Side-chain swaps in a minibinder against a DUF4258 domain-containing protein

The target is a DUF4258 domain-containing protein from unclassified Candidatus Micrarchaeota, possibly a single domain of it.

Target sequence: MSVELTNFVKILKSKERKIAYTKHAPKRAETRSMSLGIFESDIKNETPVAVVEQKCESLGERKFDVYYRQASGLYHRYVIVLNETIRLITLMRISKDLQKNLVRKR

Starting binder: SRLKQKVLERYEKAAGEFEEALPDAENESEARTYFEDLEFFLEQYLMDALKSDLSDADKEELRKAFEAQIKEAKKELDAMLAELRAKKEAAAQ

This is the structural model for those sequences.
């Protein structure tokens, strides 16, 4: 388990946070035929398989790419910002090979 | 070829999604995320094409189209970032 993954899980467990959405996130979910309910269940009930922390220029906010397994070879990538809430910016489906490449590239 | 045209169409679809999302950005982090989302899809499509049996000439054409899309999207991102910075500065006064 990577240091970034472990740290993310600790931060998420440190306090209860409400889920929020950017204006775009519901539009993207609809266009990509993805469920915001599955995102909510993943965040609340599952452990991600990988986490990459991104640069965030906003004070008091931390930005993460988080990857959750959905099935063999299929993953959801969520881009979220943590502060007082868990704010979803965007989501996408990715393959296992691409998930590995993106995590390693970082 | 048929595969090359599919990749070019996927580039255009991803660019359209970026152009739709960028105006929704409420801050610089969101705008940068929409650009990164575009880069992610274009890189995926190019990587898949480079692994295919397309000719070297077709692969090079797709690489150049990728670079052109990224260059144009970066111009749009920089313009939006400037707009968002101006809004943030005005709100602080």
């Amino acid at each position: 388990m990577s240091v970034e993954l472990t740290n993310f899980v600790k931060i998420l467990k440190s306090k209860e946070r409400k889920i929020a959405y950017t204006k775009h996130a519901p539009k993207r979910a609809e266009t990509r035929s993805m469920s915001l309910g599955i995102f909510e269940s993943d965040i609340k009930n599952e452990t991600p398989v990988a986490v990459v922390e991104q640069k965030c220029e906003s004070l008091g906010e931390r930005k993460f790419d988080v990857y959750y397994r959905q099935a063999s070879g299929l993953y959801h990538r969520y881009v979220i910002v943590l502060n007082e809430t868990i704010r979803l910016i965007t989501l996408m489906r990715i393959s296992k090979d691409l998930q590995k490449n993106l995590v390693r590239k970082r | 070829s048929r595969l090359k045209q599919k990749v070019l169409e996927r580039y255009e679809k991803a660019a359209g999604e970026f152009e739709e999302a960028l105006p929704d950005a409420e801050n610089e982090s969101e705008a940068r995320t929409y650009f990164e989302d575009l880069e992610f899809f274009l890189e995926q499509y190019l990587m898949d094409a480079l692994k295919s049996d397309l000719s070297d000439a077709d692969k090079e054409e797709l690489r150049k189209a990728f670079e052109a899309q990224i260059k144009e999207a970066k111009k749009e991102l920089d313009a939006m970032l400037a707009e968002l910075r101006a809004k943030k500065e005005a709100a602080a006064q």

All structures and outcomes here are model-based predictions, and none has been tested experimentally.

Mutant 1. Under S29K, the predicted affinity of the binder moves sharply downward. Ser29, in the binder's second helix, only grazes target Cys56, Lys63, Val81 and Ile89. With lysine there, the model finds no reliable binding arrangement. A long, positive side chain probably fits poorly in this spot beside the target's Lys63. The starting design remains the baseline.

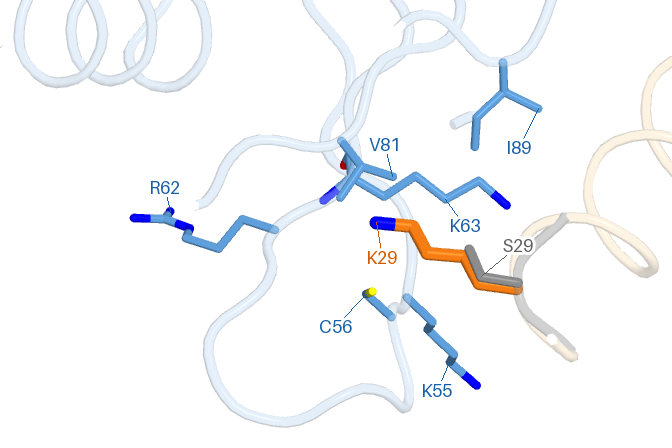
S29K overlaid on the earlier design's pose near target Cys56, Lys63, Val81 and Ile89, with the old side chain gray, the new one orange and target residues blue. Here and below, any dashes link polar atoms that lie close in one sampled model; the text goes by what most predictions agree on, which may be fewer bonds.

Mutant 2. The binder is altered by D37F. Its predicted grip on the target is thereby greatly loosened. Asp37, in the second helix, forms salt bridges with target Arg28 and Arg32, whereas the mutant cannot be placed with confidence. Phenylalanine likely both removes the arginines' countercharge and crowds the site. The swap is dropped.

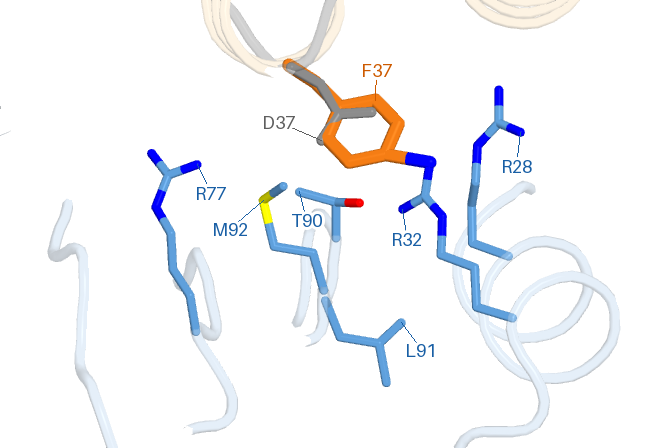
D37F with target Arg28, Arg32, Thr90 and Met92.

Mutant 3. Predicted affinity for the E26R variant goes up. In the loop between the binder's helices, Glu26 pairs with target Arg87. Arg26 instead forms a salt bridge with target Glu61 and lies against Arg87 despite their shared charge. Nearby, binder Asn27 gains a hydrogen bond to target Ser58, binder Glu28 settles against target Glu57, and binder Ser29 gains a backbone hydrogen bond with target Lys63. Closer seating of this stretch may outweigh the salt bridges lost from binder Arg32 to target Glu57 and from binder Glu36 to target Lys63. E26R joins the baseline.

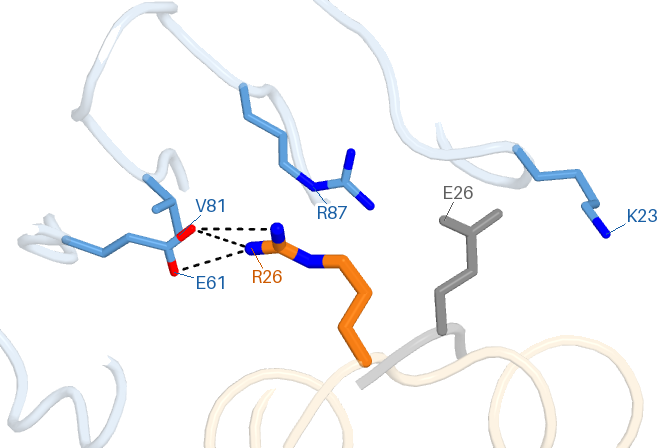
E26R with target Glu61 and Arg87.

Mutant 4. Under E28K/T33Q, modelled affinity moves downward. Both positions lie in the second helix. Lys28 turns a like-charge approach to target Glu57 into a salt bridge, while Gln33 keeps threonine's contacts with target Lys63, Val79 and Ile89 and also reaches Thr90. These changes look favorable, but the binder's Arg26, Asn27 and Asp37 lose their links to target Glu61, Ser58 and Arg28, respectively. Those losses may explain the decline, though neither swap can be singled out. The baseline stands.

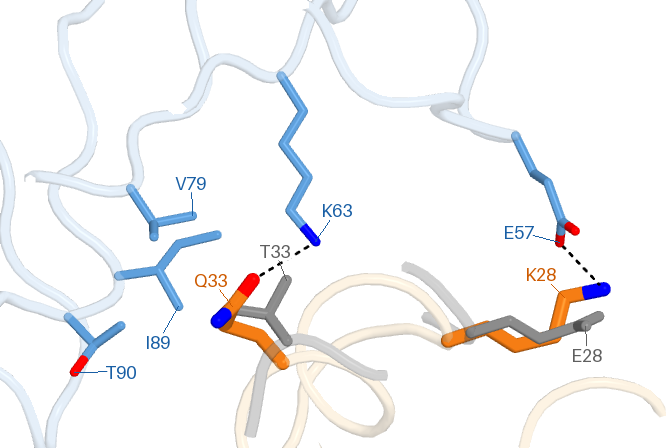
E28K/T33Q with target Glu57, Lys63, Val79, Ile89 and Thr90.

Mutant 5. The binder is altered by D24H/E36W. Its computed grip is much weakened. Asp24, at the end of the first helix, has a salt bridge to target Lys23 and a hydrogen bond to target His24. Glu36, in the second helix, pairs with target Lys105 in this baseline. The mutant has no dependable docked structure. Each swap removes an acid facing a lysine, so either could be responsible, and neither is kept.

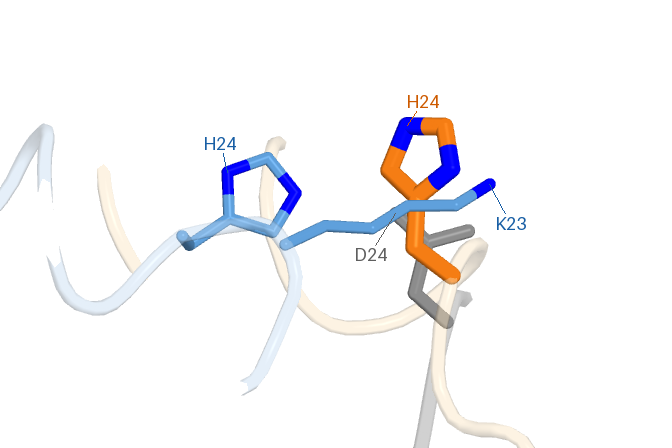
The D24H swap with target Lys23 and His24.

Mutant 6. Predicted affinity for the D37Y variant goes far down. Besides pairing with target Arg28 and Arg32, the baseline's Asp37 touches and hydrogen-bonds to target Thr90. Tyrosine, like phenylalanine, leaves the model unsure where the binder sits. Its hydroxyl offers no rescue, which suggests that the site needs a negative charge, a small side chain, or both. Asp37 stays.

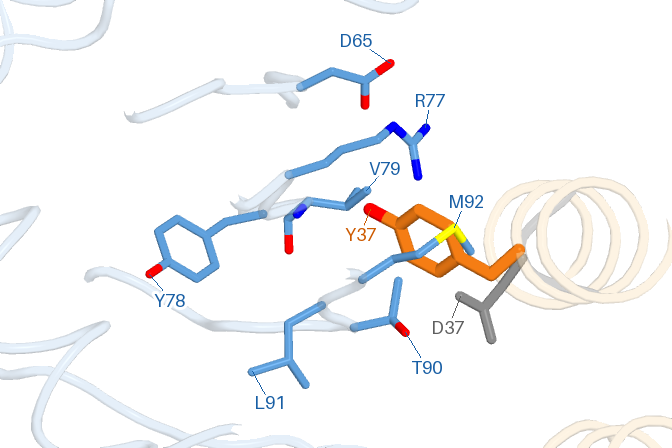
D37Y overlaid on the earlier design's pose, among target Arg77, Val79, Thr90 and Met92.

Mutant 7. Under T33E/D48Q, predicted affinity hardly moves. Glu33 still rests on target Val79 and Ile89, and trades threonine's hydrogen bond to target Lys63 for salt bridges with Lys63 and Lys105. It also comes close to target Asp65, whose negative charge may cancel the benefit. Position 48, farther along the binder's second helix, makes no lasting contact as either residue. The baseline is unchanged.

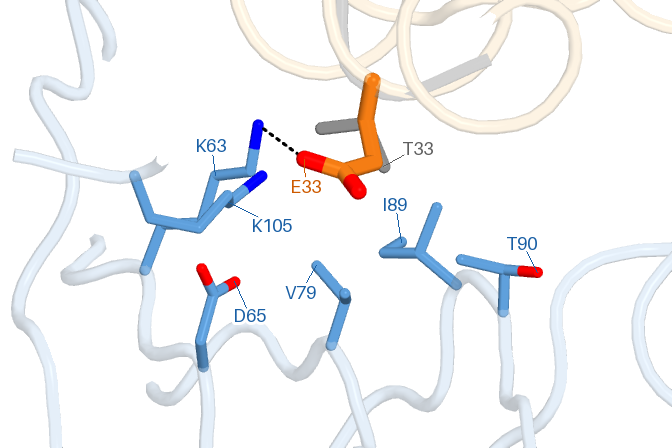
The T33E swap with target Lys63, Asp65, Val79, Ile89 and Lys105.

Mutant 8. The binder is altered by D24L. Its modelled hold on the target is thereby severely loosened. Leucine touches target Lys23 but cannot reproduce aspartate's salt bridge to it or the hydrogen bond to target His24. Binder Glu17 also loses its backbone hydrogen bond with target Arg28, and binder Asp37 its salt bridge to that arginine. Since this swap is made alone, it points to Asp24 as a polar anchor that helps position the rest of the interface. Leucine is not kept.

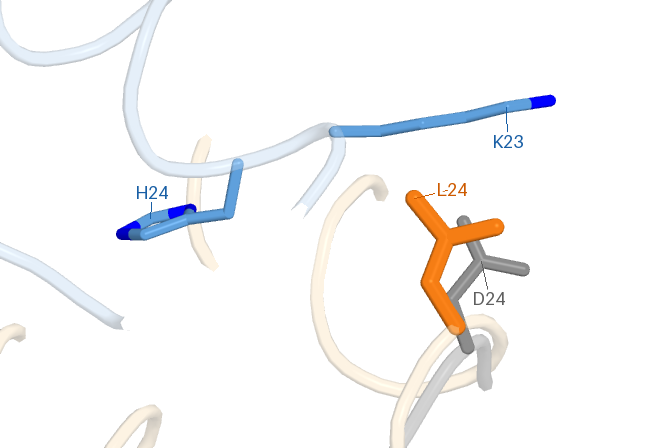
D24L with target Lys23 and His24.

Mutant 9. Predicted affinity for the D24K/D48T variant falls steeply. No trustworthy complex emerges. Lysine replaces the acid that engages target Lys23 and His24, presumably turning attraction into repulsion. Binder Asp48 has no persistent contact to lose, so position 24 is the likelier cause, although the pair does not isolate it. Both swaps are set aside.

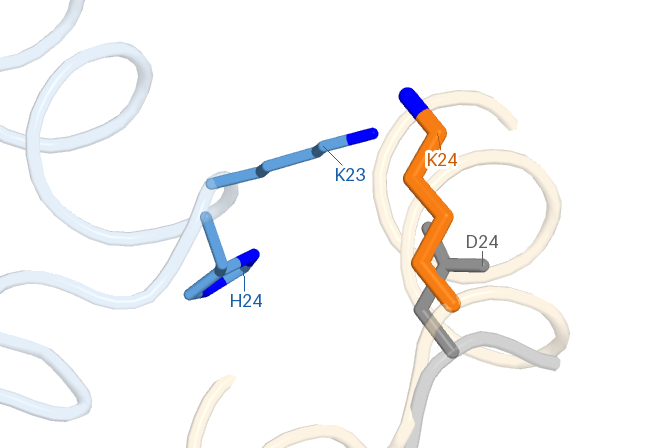
The D24K swap with target Lys23 and His24.

Mutant 10. Under F18R/E36D, computed affinity moves strongly downward. Phe18, in the binder's first helix, only brushes target Arg28, and Arg18 finds no stable partner. The shorter Asp36 scarcely reaches target Lys105, with which glutamate forms a salt bridge. The first helix also rearranges its contacts: binder Glu20 gains a hold on target His24, but the links from binder Glu17, Ala21 and Asp24 to target Arg28, His24 and Lys23, respectively, are lost. Either this shift or the shortened acid could matter. The baseline holds.

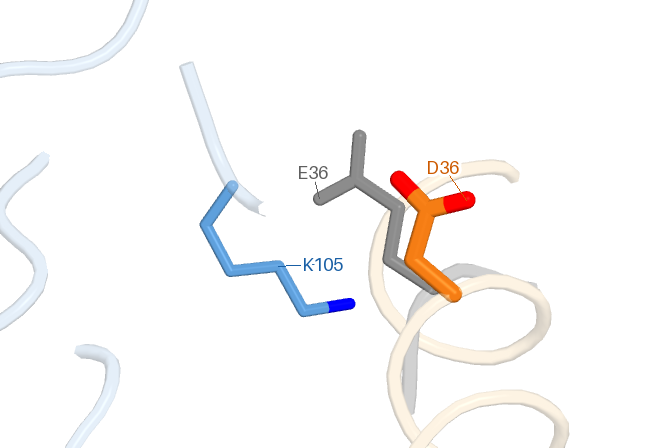
The E36D swap with target Lys105.

Mutant 11. The binder is altered by E17M/E43L. Its predicted grip slackens greatly. Glu17, in the first helix, lies against target Arg28, shares a backbone hydrogen bond with it, and hydrogen-bonds to target Thr31. Glu43, in the second helix, pairs with target Arg104. The mutant's placement is too uncertain to read contacts from. Hydrophobic side chains plausibly suit these polar, basic surroundings poorly, but their separate effects are unknown. Neither is carried forward.

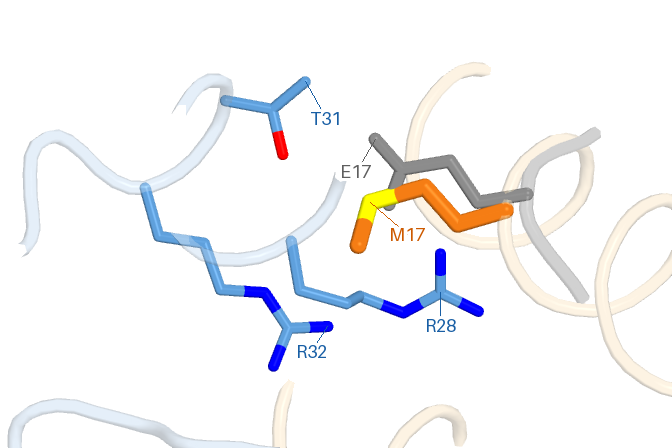
The E17M swap overlaid on the earlier design's pose, beside target Arg28, Thr31 and Arg32.

Mutant 12. Predicted affinity for the F41M variant goes up. In the baseline's second helix, Phe41 rests on target Arg32. Methionine keeps that contact and also reaches target Met92, as does binder Asp37 now. Binder Lys13 gains a hydrogen bond to the backbone of target Thr31, although binder Glu36 comes near the like-charged target Asp65. A flexible hydrophobic chain may fit between the target's Arg32 and Met92 better than a rigid ring. The baseline becomes E26R/F41M.

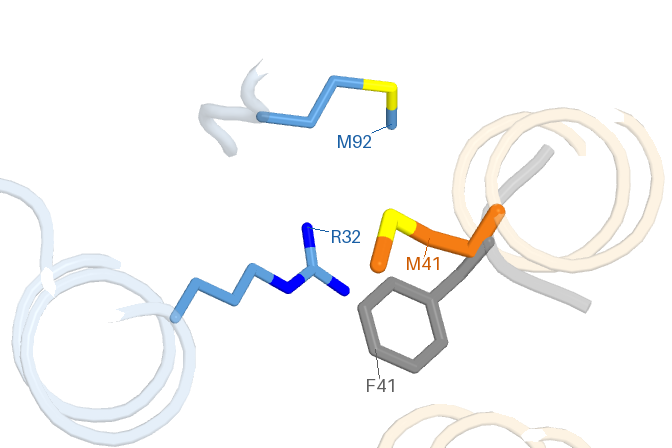
F41M with target Arg32 and Met92.

Mutant 13. Under D24H/F40M, modelled affinity moves downward. His24 in the binder touches the target's His24, but aspartate's hydrogen bond to that residue and salt bridge to target Lys23 are gone. Met40, in the second helix, meets the same target residues as phenylalanine: Arg77, Met92 and Leu102. Binder Ser29 and Met47 lose contacts with target Glu57 and Asp97, respectively. The decline fits the other replacements of Asp24, though F40M may contribute. Neither swap is adopted.

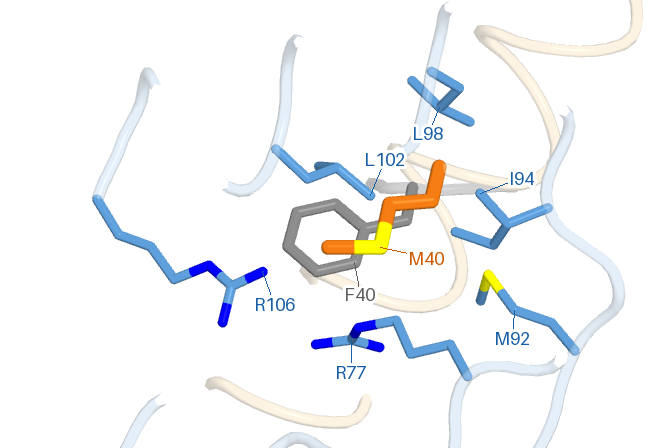
The F40M swap with target Arg77, Met92, Leu98 and Leu102.

Mutant 14. The binder is altered by E20D/T33V. Its predicted grip is kept about as it was. In the first helix, shortening Glu20 gives up a salt bridge with target Lys27 and leaves only a faint touch on target His24. Val33 cannot form threonine's hydrogen bond to target Lys63, yet sits against Lys63, Val79 and Ile89. Unless the swaps offset each other, neither polar contact seems essential. The baseline remains E26R/F41M.

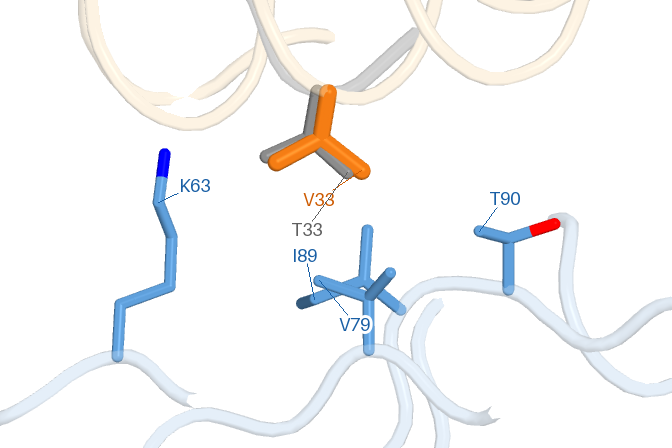
The T33V swap with target Lys63, Val79 and Ile89.

Mutant 15. Predicted affinity for the N27D/E28M variant rises. At the start of the second helix, Met28 replaces a glutamate that sits near the like-charged target Glu57, and it both lies against that residue and shares a backbone hydrogen bond with it. In the loop, Asp27 gives up asparagine's hydrogen bond to target Ser58 and brings its own negative charge near Glu57. The contacts make Met28 the more plausible source of the gain, but neither swap is tried alone. Both join the baseline.

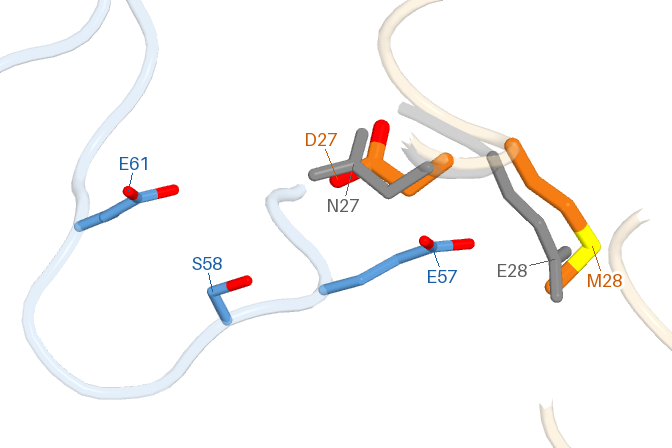
N27D/E28M with target Glu57, Ser58 and Glu61.

Mutant 16. Under S29Q, predicted affinity moves downward. By now binder Ser29 nestles against target Glu57 and hydrogen-bonds to target Lys63, including through the backbone. Glutamine merely touches Lys63. Farther along the helix, binder Gln44 loses a hydrogen bond to target Ser95, and binder Met47 its contact with target Leu98. As with lysine here, a longer side chain may keep the helix from seating closely. Ser29 stays.

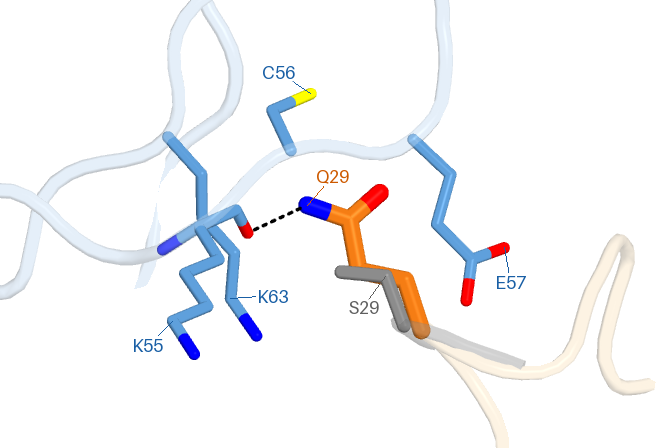
S29Q with target Cys56, Glu57 and Lys63.

The best design overall is E26R/N27D/E28M/F41M. It has a confidently modelled interface and is predicted to bind far better than the start.

Final binder: SRLKQKVLERYEKAAGEFEEALPDARDMSEARTYFEDLEFMLEQYLMDALKSDLSDADKEELRKAFEAQIKEAKKELDAMLAELRAKKEAAAQ

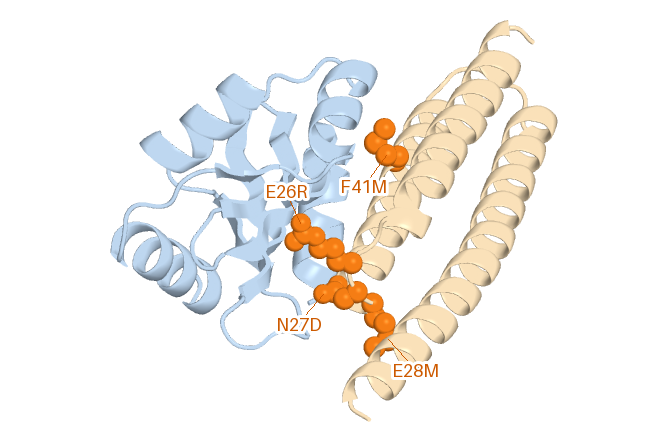
The whole final complex, with the target pale blue, the binder pale orange and the side chains that differ from the start as orange spheres.

Against this target, the predictions favor short acids at two binder positions: Asp24, facing target Lys23 and His24, and Asp37, facing target Arg28 and Arg32. They also favor a small residue, serine, at position 29 beside target Lys63. Binder Glu17, Glu36 and Glu43 seem worth keeping, though each is changed only alongside another swap.

For packing, the predictions prefer methionine to phenylalanine at binder position 41, against target Arg32 and Met92, while binder Phe40 covers target Arg77, Met92 and Leu102. Position 33, over target Val79 and Ile89, appears to accept threonine, valine or glutamate. Around the binder's loop, arginine is favored at 26, although its bridge to target Glu61 is absent from the final model, and so is the combination of Asp27 and Met28 near target Glu57.

The predictions argue against aromatic rings at binder position 37, long side chains at 29 and loss of the acid at 24. They also give little reason to add a salt bridge at the expense of contacts already in place.